Antibody variants against a DUF3052 domain-containing protein

The target is a DUF3052 domain-containing protein: MTAGYSGTPLFKKLGVKAEHRLVLLHAPSGWEVPELPDGVRVLRRGMAGDVIVAFYKEHKALVKDAPKFTALAPGCALWIAWPRKAGGHVSDIAEQDLRDLLLPTGLVDVKVAALDDDWSGLKFLWRKGS

The starting antibody Fv, numbered sequentially along each chain, is: VH: EVQLVESGGGLVQPGGSLRLSCAASGFTFSDYDMNWVRQAPGKGLEWVSWIYDSGSSSYYADSVKGRFTISRDNAKNSLSLQMNSLRDEDTAVYYCAREELLGDEQTMAVWGQGTTVTVSS VL: DIQMTQSPSSVSASVGDRVTITCRASQGILISFAWYQQKPGKAPKFLIYAASNLQSGVPSRFSGSGSGTDFTLTISSLQPEDFATYYCLQEEVIPVTFGGGTKVEIK

Computed backbone of the complex, before any changes:
Amino acid sequence: MTAGYSGTPLFKKLGVKAEHRLVLLHAPSGWEVPELPDGVRVLRRGMAGDVIVAFYKEHKALVKDAPKFTALAPGCALWIAWPRKAGGHVSDIAEQDLRDLLLPTGLVDVKVAALDDDWSGLKFLWRKGS
Amino acid sequence: EVQLVESGGGLVQPGGSLRLSCAASGFTFSDYDMNWVRQAPGKGLEWVSWIYDSGSSSYYADSVKGRFTISRDNAKNSLSLQMNSLRDEDTAVYYCAREELLGDEQTMAVWGQGTTVTVSS
Amino acid sequence: DIQMTQSPSSVSASVGDRVTITCRASQGILISFAWYQQKPGKAPKFLIYAASNLQSGVPSRFSGSGSGTDFTLTISSLQPEDFATYYCLQEEVIPVTFGGGTKVEIK
């Protein structure tokens, strides 16, 4: 759904470039990033991505998975996506919960964005020198 | 200790339905993604379907999409495959398999014994 | 989709022979490449992950090598229990795909 964000395509917002591995973890069935650059490979599992978007509806699921992100390669952009209140969604995840879980691991938040009408995203990178 | 046991196979006519079950024991079932893989008589292995550990999403081979539904009940340690609109080419042994993440690699490390589905008129 | 082409489709060999099986992927595979062994009437047995790492309990006569699109399974000295069908597998992208299998038979 690009109509609500007609300025910047989602792939660009996420930082997806040609030949990247894009990993979509727990994405709703049928959810996709439109207009991907040439040579992008979309994966559904694992941590071997240039850009990872991991979707969570429940805080408990996020907590369970948070340790897995310690395996991210240097330079990987990790987006954590959670339901938008503005989209009419009810969720027990707040933006600060993501920081509380991930900052202790050495990942740091660098950007927040609405990914579409249904999902907010917070971008994390490894802290320089970690 | 770690075990996967499939059940629910049988003889069914084309167009019919079957529900396969896979009972898991000896490990924390809710920690693992799960797969169904099938093998037609005298043929190779074919991946059928996969579901995340939480059940959040599932994926299917094109040959079964729209006809088969994978599901899991983490409270009961069970994986299911609902198979509708069965065809002769769905005749196979069906295996459930536990997905393991070994470092960065994903692999199906633990398999059940299989259950046989025969679709015949 | 990534197509996995195994060769040969079958091989007749004697106990003690060196057996080499190849698998070619239609697109490069970074990490999620595995080898499986299957005996008649049994479930597949996991042998090798990440192209070259032996699973615990797998005899050292088995080895895997390769990267990108070209992968090899080698049995250095074939034993009676090694007569089976071998499959390569990629799980890097959906759909997950197996090679067509290589049947290792008694000569």
């Amino acid at each position: 759904m690009t109509a609500g964000y007609s300025g910047t395509p989602l792939f660009k917002k996420l930082g997806v470039k040609a030949e990247h591995r894009l990993v979509l973890l727990h994405a709703p069935s049928g959810w996709e990033v439109p207009e991907l650059p040439d040579g992008v490979r979309v994966l559904r599992r694992g941590m071997a991505g240039d850009v990872i978007v991991a979707f969570y509806k429940e805080h408990k699921a996020l907590v369970k998975d948070a340790p897995k992100f310690t395996a991210l390669a240097p330079g990987c952009a990790l987006w954590i996506a959670w339901p938008r209140k503005a989209g009419g969604h009810v969720s027990d995840i707040a933006e600060q919960d993501l920081r509380d879980l991930l900052l202790p691991t050495g990942l740091v938040d660098v950007k927040v964005a609405a990914l579409d009408d249904d999902w907010s995203g917070l971008k994390f990178l490894w802290r320089k020198g970690s | 200790e770690v075990q996967l046991v499939e059940s629910g196979g049988g003889l069914v006519q084309p167009g019919g339905s079957l529900r396969l079950s896979c009972a898991a024991s000896g490990f924390t079932f809710s920690d693992y993604d799960m797969n169904w893989v099938r093998q037609a008589p005298g043929k190779g292995l074919e991946w059928v379907s996969w579901i995340y550990d939480s059940g959040s999403s599932s994926y299917y081979a094109d040959s079964v999409k729209g006809r088969f539904t994978i599901s899991r009940d983490n409270a009961k340690n069970s994986l299911s495959l609902q198979m509708n609109s069965l065809r002769d080419e769905d005749t196979a042994v069906y295996y459930c398999a536990r997905e393991e993440l070994l470092g960065d690699e994903q692999t199906m490390a633990v398999w059940g014994q299989g259950t046989t589905v025969t679709v015949s008129s | 989709d990534i197509q996995m082409t195994q060769s040969p489709s079958s091989v007749s060999a004697s106990v003690g022979d060196r057996v080499t099986i190849t698998c070619r992927a239609s697109q490069g595979i970074l990490i999620s490449f595995a080898w499986y062994q299957q005996k008649p009437g049994k479930a597949p047995k996991f042998l090798i992950y990440a192209a070259s790492n032996l699973q615990s309990g797998v005899p050292s006569r088995f080895s895997g090598s390769g990267s990108g699109t070209d992968f090899t399974l080698t049995i250095s000295s074939l034993q009676p229990e090694d007569f089976a069908t071998y499959y390569c597998l990629q799980e890097e992208v959906i759909p997950v795909t197996f090679g067509g299998g290589t049947k290792v038979e008694i000569k």

Every structure and every effect on binding described here is computed rather than measured.

What does heavy Asp53Leu, in CDR-H2, do to the starting design? The mutant ranks far lower, so the start remains the incumbent. Heavy Asp53 forms salt bridges with target Lys64 and Lys68, although it also lies near the like-charged Asp65. Leucine cannot pair with lysine, which probably explains the loss, but the mutant's placement is too uncertain to show its contacts.

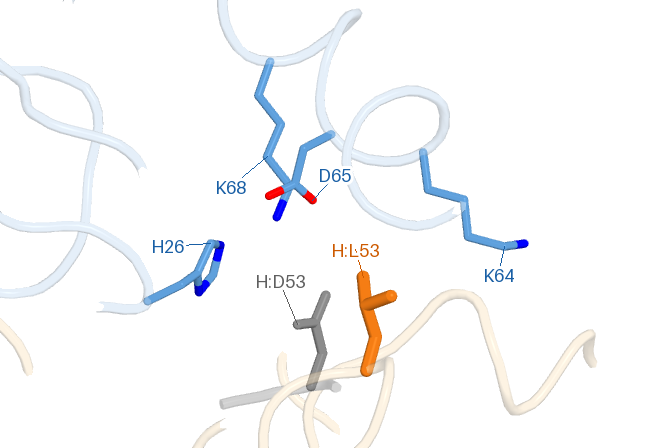
Heavy Asp53Leu, with the old side chain in gray, the new one in orange, and target His26, Lys64, Asp65 and Lys68 in blue. Dashes in these pictures mark polar contacts in a single prediction; the discussion ignores those that don't recur across predictions.

How does heavy Ser56Thr/light Ile29Leu compare with the incumbent? Predicted binding is much weaker. Heavy Ser56, in CDR-H2, hydrogen-bonds to target His26, while light Ile29, in CDR-L1, only grazes target Arg41. Both substitutions alter side-chain branching, which can matter in a tight loop, but no reliable complex emerges and neither can be blamed alone.

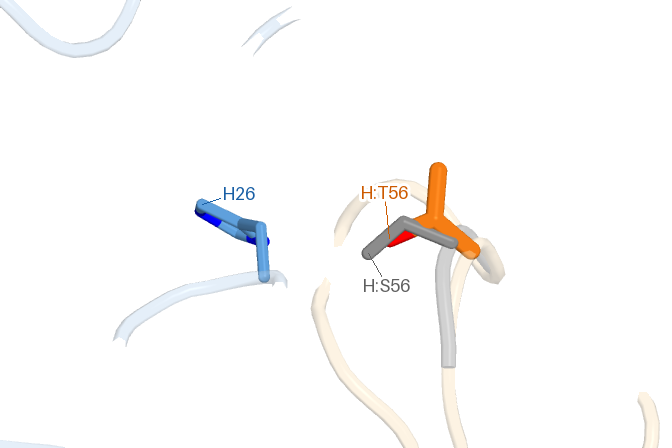
Heavy Ser56Thr beside target His26.

What follows from heavy Asp104Pro, in CDR-H3? This mutant ranks higher and becomes the incumbent. The aspartate has no lasting contact, whereas the proline rests against target Ala48 and its backbone hydrogen-bonds to that of target Met47. Proline restricts the main chain and may hold the loop in a shape suited to this nonpolar stretch. The gain comes despite the loss of a salt bridge between heavy Asp31 and target Lys64.

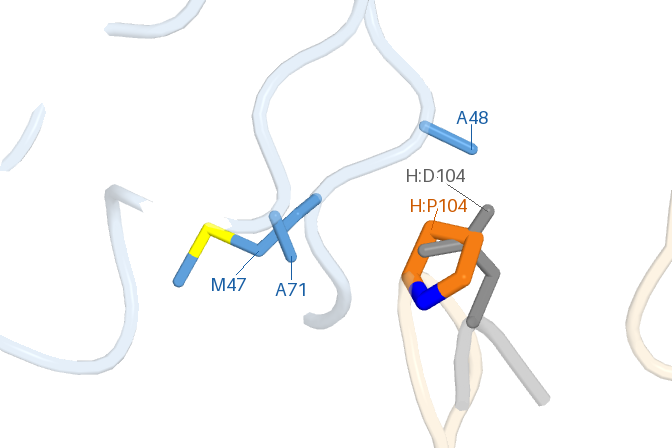
Heavy Asp104Pro with target Met47, Ala48 and Ala71.

Where does heavy Tyr59Leu, in CDR-H2, stand? It underperforms the incumbent in silico. Tyrosine lies against target Arg44 and hydrogen-bonds to it, and leucine keeps only the packing. The neighbours shift too: heavy Trp50 leaves Arg44, and heavy Tyr52 trades contacts with target Leu24 and Leu25 for hydrogen bonds to Asp65 and Lys68. The ring at heavy 59 may help seat the whole loop.

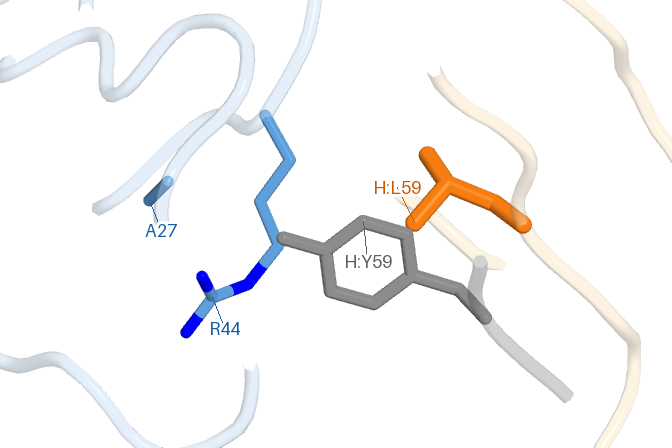
Heavy Tyr59Leu near target Ala27 and Arg44.

What happens with heavy Trp50Arg/light Gly28Thr? The pair ranks far lower. Heavy Trp50, in CDR-H2, packs against target Arg44 and Arg45, and the backbone of light Gly28, in CDR-L1, hydrogen-bonds to target Arg41. A positive charge facing those arginines is a plausible cause, but the mutant cannot be placed with confidence, and the threonine may contribute.

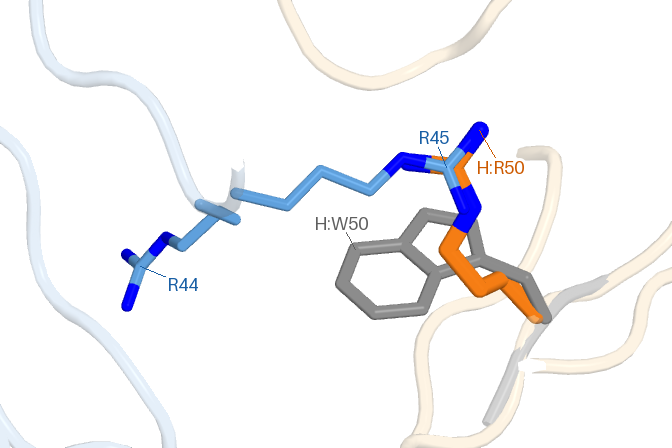
Heavy Trp50Arg, laid onto the earlier design's pose, with target Arg44 and Arg45.

How does heavy Ser56Asp/light Val96Leu fare? Predicted binding is stronger, and both substitutions join the incumbent. Heavy Asp56 keeps the hydrogen bond to target His26 and adds packing against it. In CDR-L3, the longer light Leu96 settles against target Arg45, which valine hardly reaches. Packing also appears between heavy Asp31 and target Lys64, heavy Leu101 and target Met47, and light Glu92 and target Arg41. The fit seems closer overall, though the credit cannot be divided.

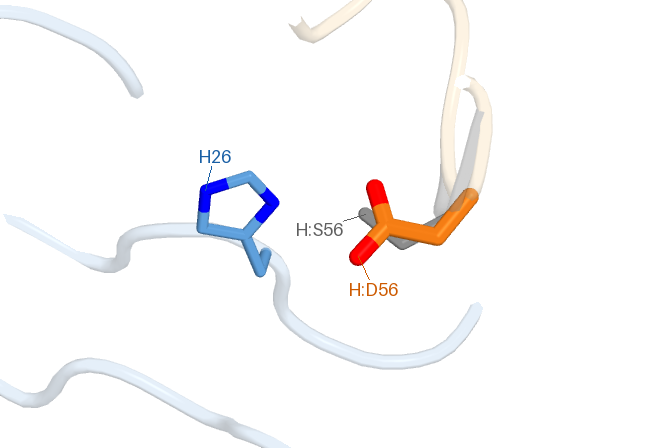
Heavy Ser56Asp next to target His26.

What is the effect of heavy Tyr52Leu, in CDR-H2? The mutant ranks lower. The tyrosine hydrogen-bonds to the backbone of target Leu24, His26 and Arg44 and lies against Leu25 and His26, whereas leucine merely brushes His26. Heavy Asp56 also loses its hold on that histidine. New links from light Gln27 to target Arg41 and from light Glu92 to target Arg21 apparently do not compensate, though the lost contacts need not be the cause.

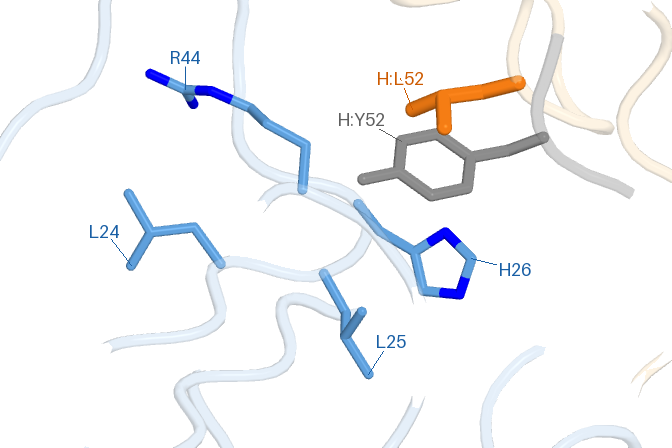
Heavy Tyr52Leu among target Leu24, Leu25, His26 and Arg44.

How does the incumbent respond to heavy Tyr59Asn? Its predicted binding becomes much weaker. In this incumbent the tyrosine packs against target Arg44 without a hydrogen bond, and the short, polar asparagine scarcely reaches that far. Heavy Asp31 also comes away from target Lys64. An amide seems a poor replacement for a broad ring.

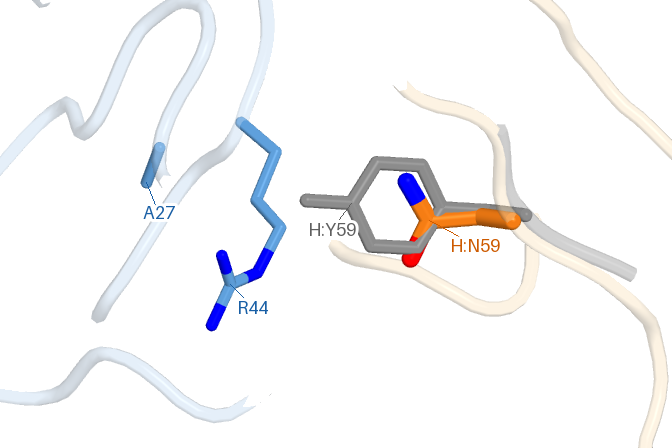
Heavy Tyr59Asn with target Ala27 and Arg44.

What comes of light Val93Ile, in CDR-L3? The ranking is essentially unchanged, and valine stays. Either side chain sits against target Arg41, so the extra carbon appears to add nothing useful.

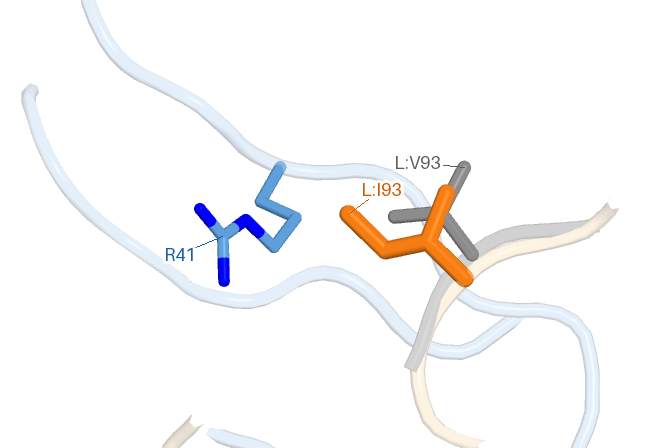
Light Val93Ile beside target Arg41.

Where does heavy Tyr59Ser rank? It falls far below the incumbent. Serine gives up the packing against target Arg44 and makes no stable contact of its own. Since both residues carry a hydroxyl, the result suggests that tyrosine's reach and flat surface are what count.

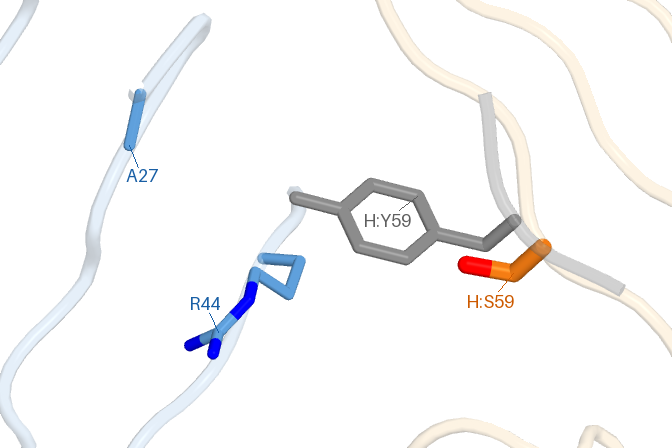
Heavy Tyr59Ser shown with target Ala27 and Arg44.

What does light Leu96Pro do? It performs about equally in silico, so leucine is retained. Proline makes only glancing contact with target Arg45, and heavy Asp31 loses its packing against target Lys64. Hydrogen bonds appear from heavy Asn35 to target Arg45 and from light Gln27 to target Arg41. Either these offset the losses or leucine's packing matters little.

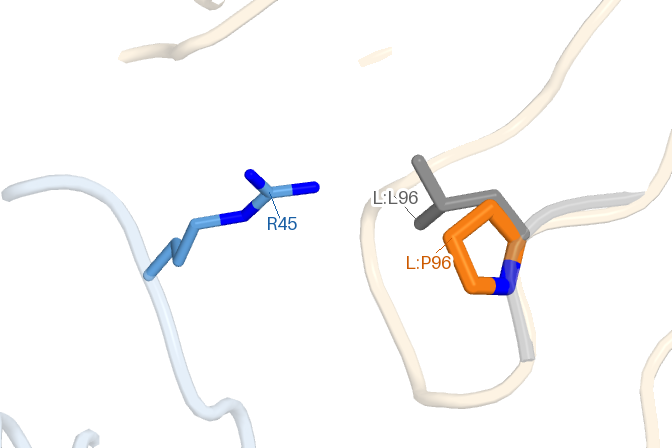
Light Leu96Pro near target Arg45.

How does light Phe33Leu, in CDR-L1, compare? It outperforms the incumbent in silico and takes its place. Neither residue has a persistent contact with the target, so the effect is presumably indirect, with the smaller side chain perhaps letting the light loops resettle. Light Gln27 gains a hydrogen bond to target Arg41, light Ile94 gains packing against target Arg45, and light Glu92 exchanges its packing against Arg41 for a salt bridge with target Arg21.

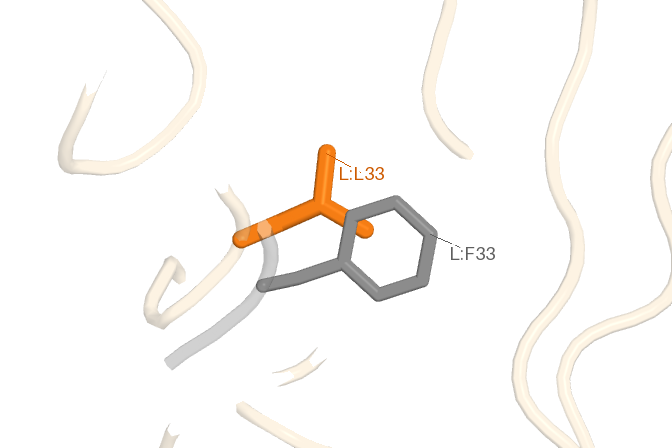
Light Phe33Leu, with no target residue close enough to be drawn.

What about heavy Ser30Thr, in CDR-H1? Predicted binding is about the same, and serine remains. Both residues hydrogen-bond to target Lys64 through the backbone, which probably explains why the added methyl makes little difference.

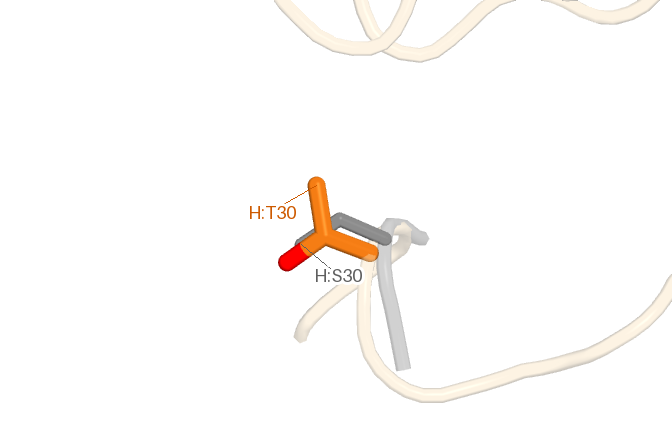
Heavy Ser30Thr, with no target residue near enough to appear.

What results from heavy Asp53Ile? The mutant underperforms by a wide margin in silico. Isoleucine packs against target Lys64 but forfeits the salt bridges to Lys64 and Lys68. Heavy Trp50 also leaves target Arg45, and heavy Tyr52 loses its bonds to the backbone of target Leu24 and Arg44. Heavy Ser30 and Asp31 gain polar contacts with Lys64 without rescuing the design. Together with the leucine result, this suggests that the charge pairing is worth much more than relief from target Asp65.

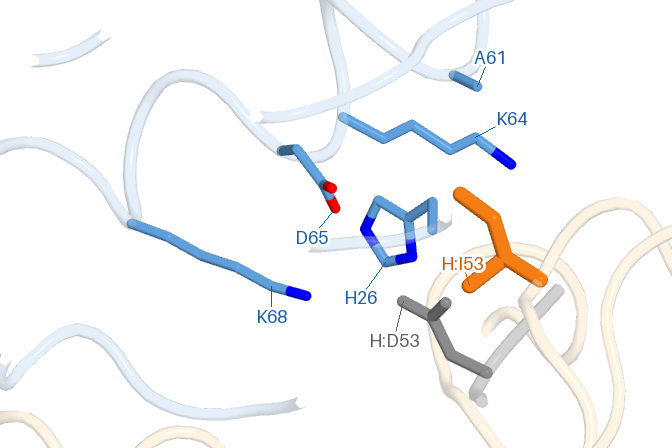
Heavy Asp53Ile with target His26, Ala61, Lys64, Asp65 and Lys68.

How does heavy Tyr59Arg perform? Predicted binding is weaker. Arginine still lies along target Arg44 but brings a like charge close to it, and heavy Asp56 loses its contacts with target His26. Although they face different incumbents, arginine and leucine keep the packing and cost less than asparagine and serine, which points to bulk as a main need here.

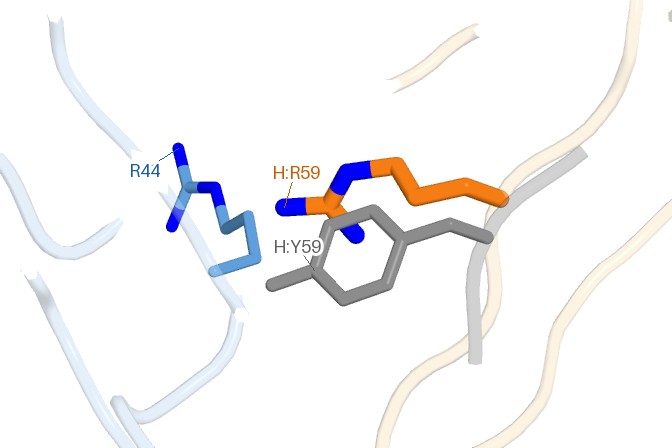
Heavy Tyr59Arg beside target Arg44.

What does heavy Tyr52Gly do to the ranking? It leaves it about level, and the incumbent keeps its tyrosine. Glycine retains none of the ring's packing or hydrogen bonds, and heavy Asp56 lets go of target His26, while heavy Tyr59 regains a hydrogen bond to target Arg44. The contacts do not explain so mild a result. It does suggest that leucine's penalty at heavy 52 owes more to its own shape than to the missing tyrosine.

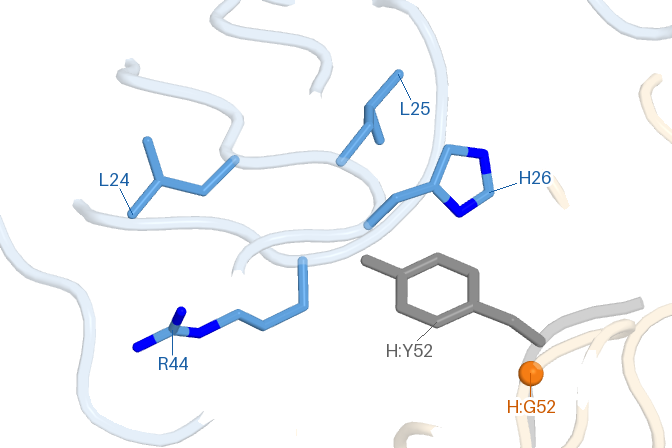
Heavy Tyr52Gly with target Leu24, Leu25, His26 and Arg44.

The best design overall carries heavy Ser56Asp/Asp104Pro and light Phe33Leu/Val96Leu. It ranks far higher than the start, and its interface is predicted with confidence. Its sequence is: VH: EVQLVESGGGLVQPGGSLRLSCAASGFTFSDYDMNWVRQAPGKGLEWVSWIYDSGDSSYYADSVKGRFTISRDNAKNSLSLQMNSLRDEDTAVYYCAREELLGPEQTMAVWGQGTTVTVSS VL: DIQMTQSPSSVSASVGDRVTITCRASQGILISLAWYQQKPGKAPKFLIYAASNLQSGVPSRFSGSGSGTDFTLTISSLQPEDFATYYCLQEEVIPLTFGGGTKVEIK

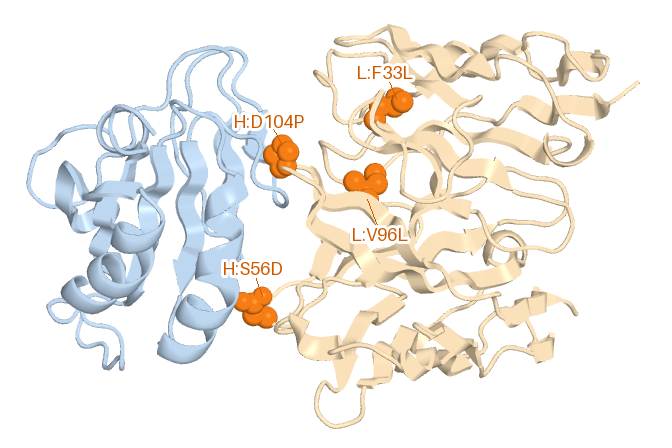
The whole final complex, with the target in pale blue, the binder in pale orange and the side chains that differ from the start as orange spheres.

Against this target, the predictions favor a binder that meets lysines and arginines with acidic groups and broad side chains. The clearest preferences are aspartate at heavy 53, paired with target Lys64 and Lys68, and tyrosine at heavy 59, lying against target Arg44. In the modelled complex, heavy Trp50 and light Ile94 cover target Arg44 and Arg45, and light Glu92 bridges target Arg21 and Arg41, though none of these is tested alone.

The predictions also favor proline at heavy 104, beside target Met47 and Ala48, leucine at light 33, away from the contact surface, and heavy Asp56 together with light Leu96. They tolerate threonine at heavy 30, isoleucine at light 93, proline at light 96 and even glycine at heavy 52. They argue against aliphatic residues at heavy 53, leucine at heavy 52 and every replacement tried at heavy 59, especially small polar ones. Added positive charge near target Arg44 also looks unfavorable, as does the combination heavy Ser56Thr/light Ile29Leu.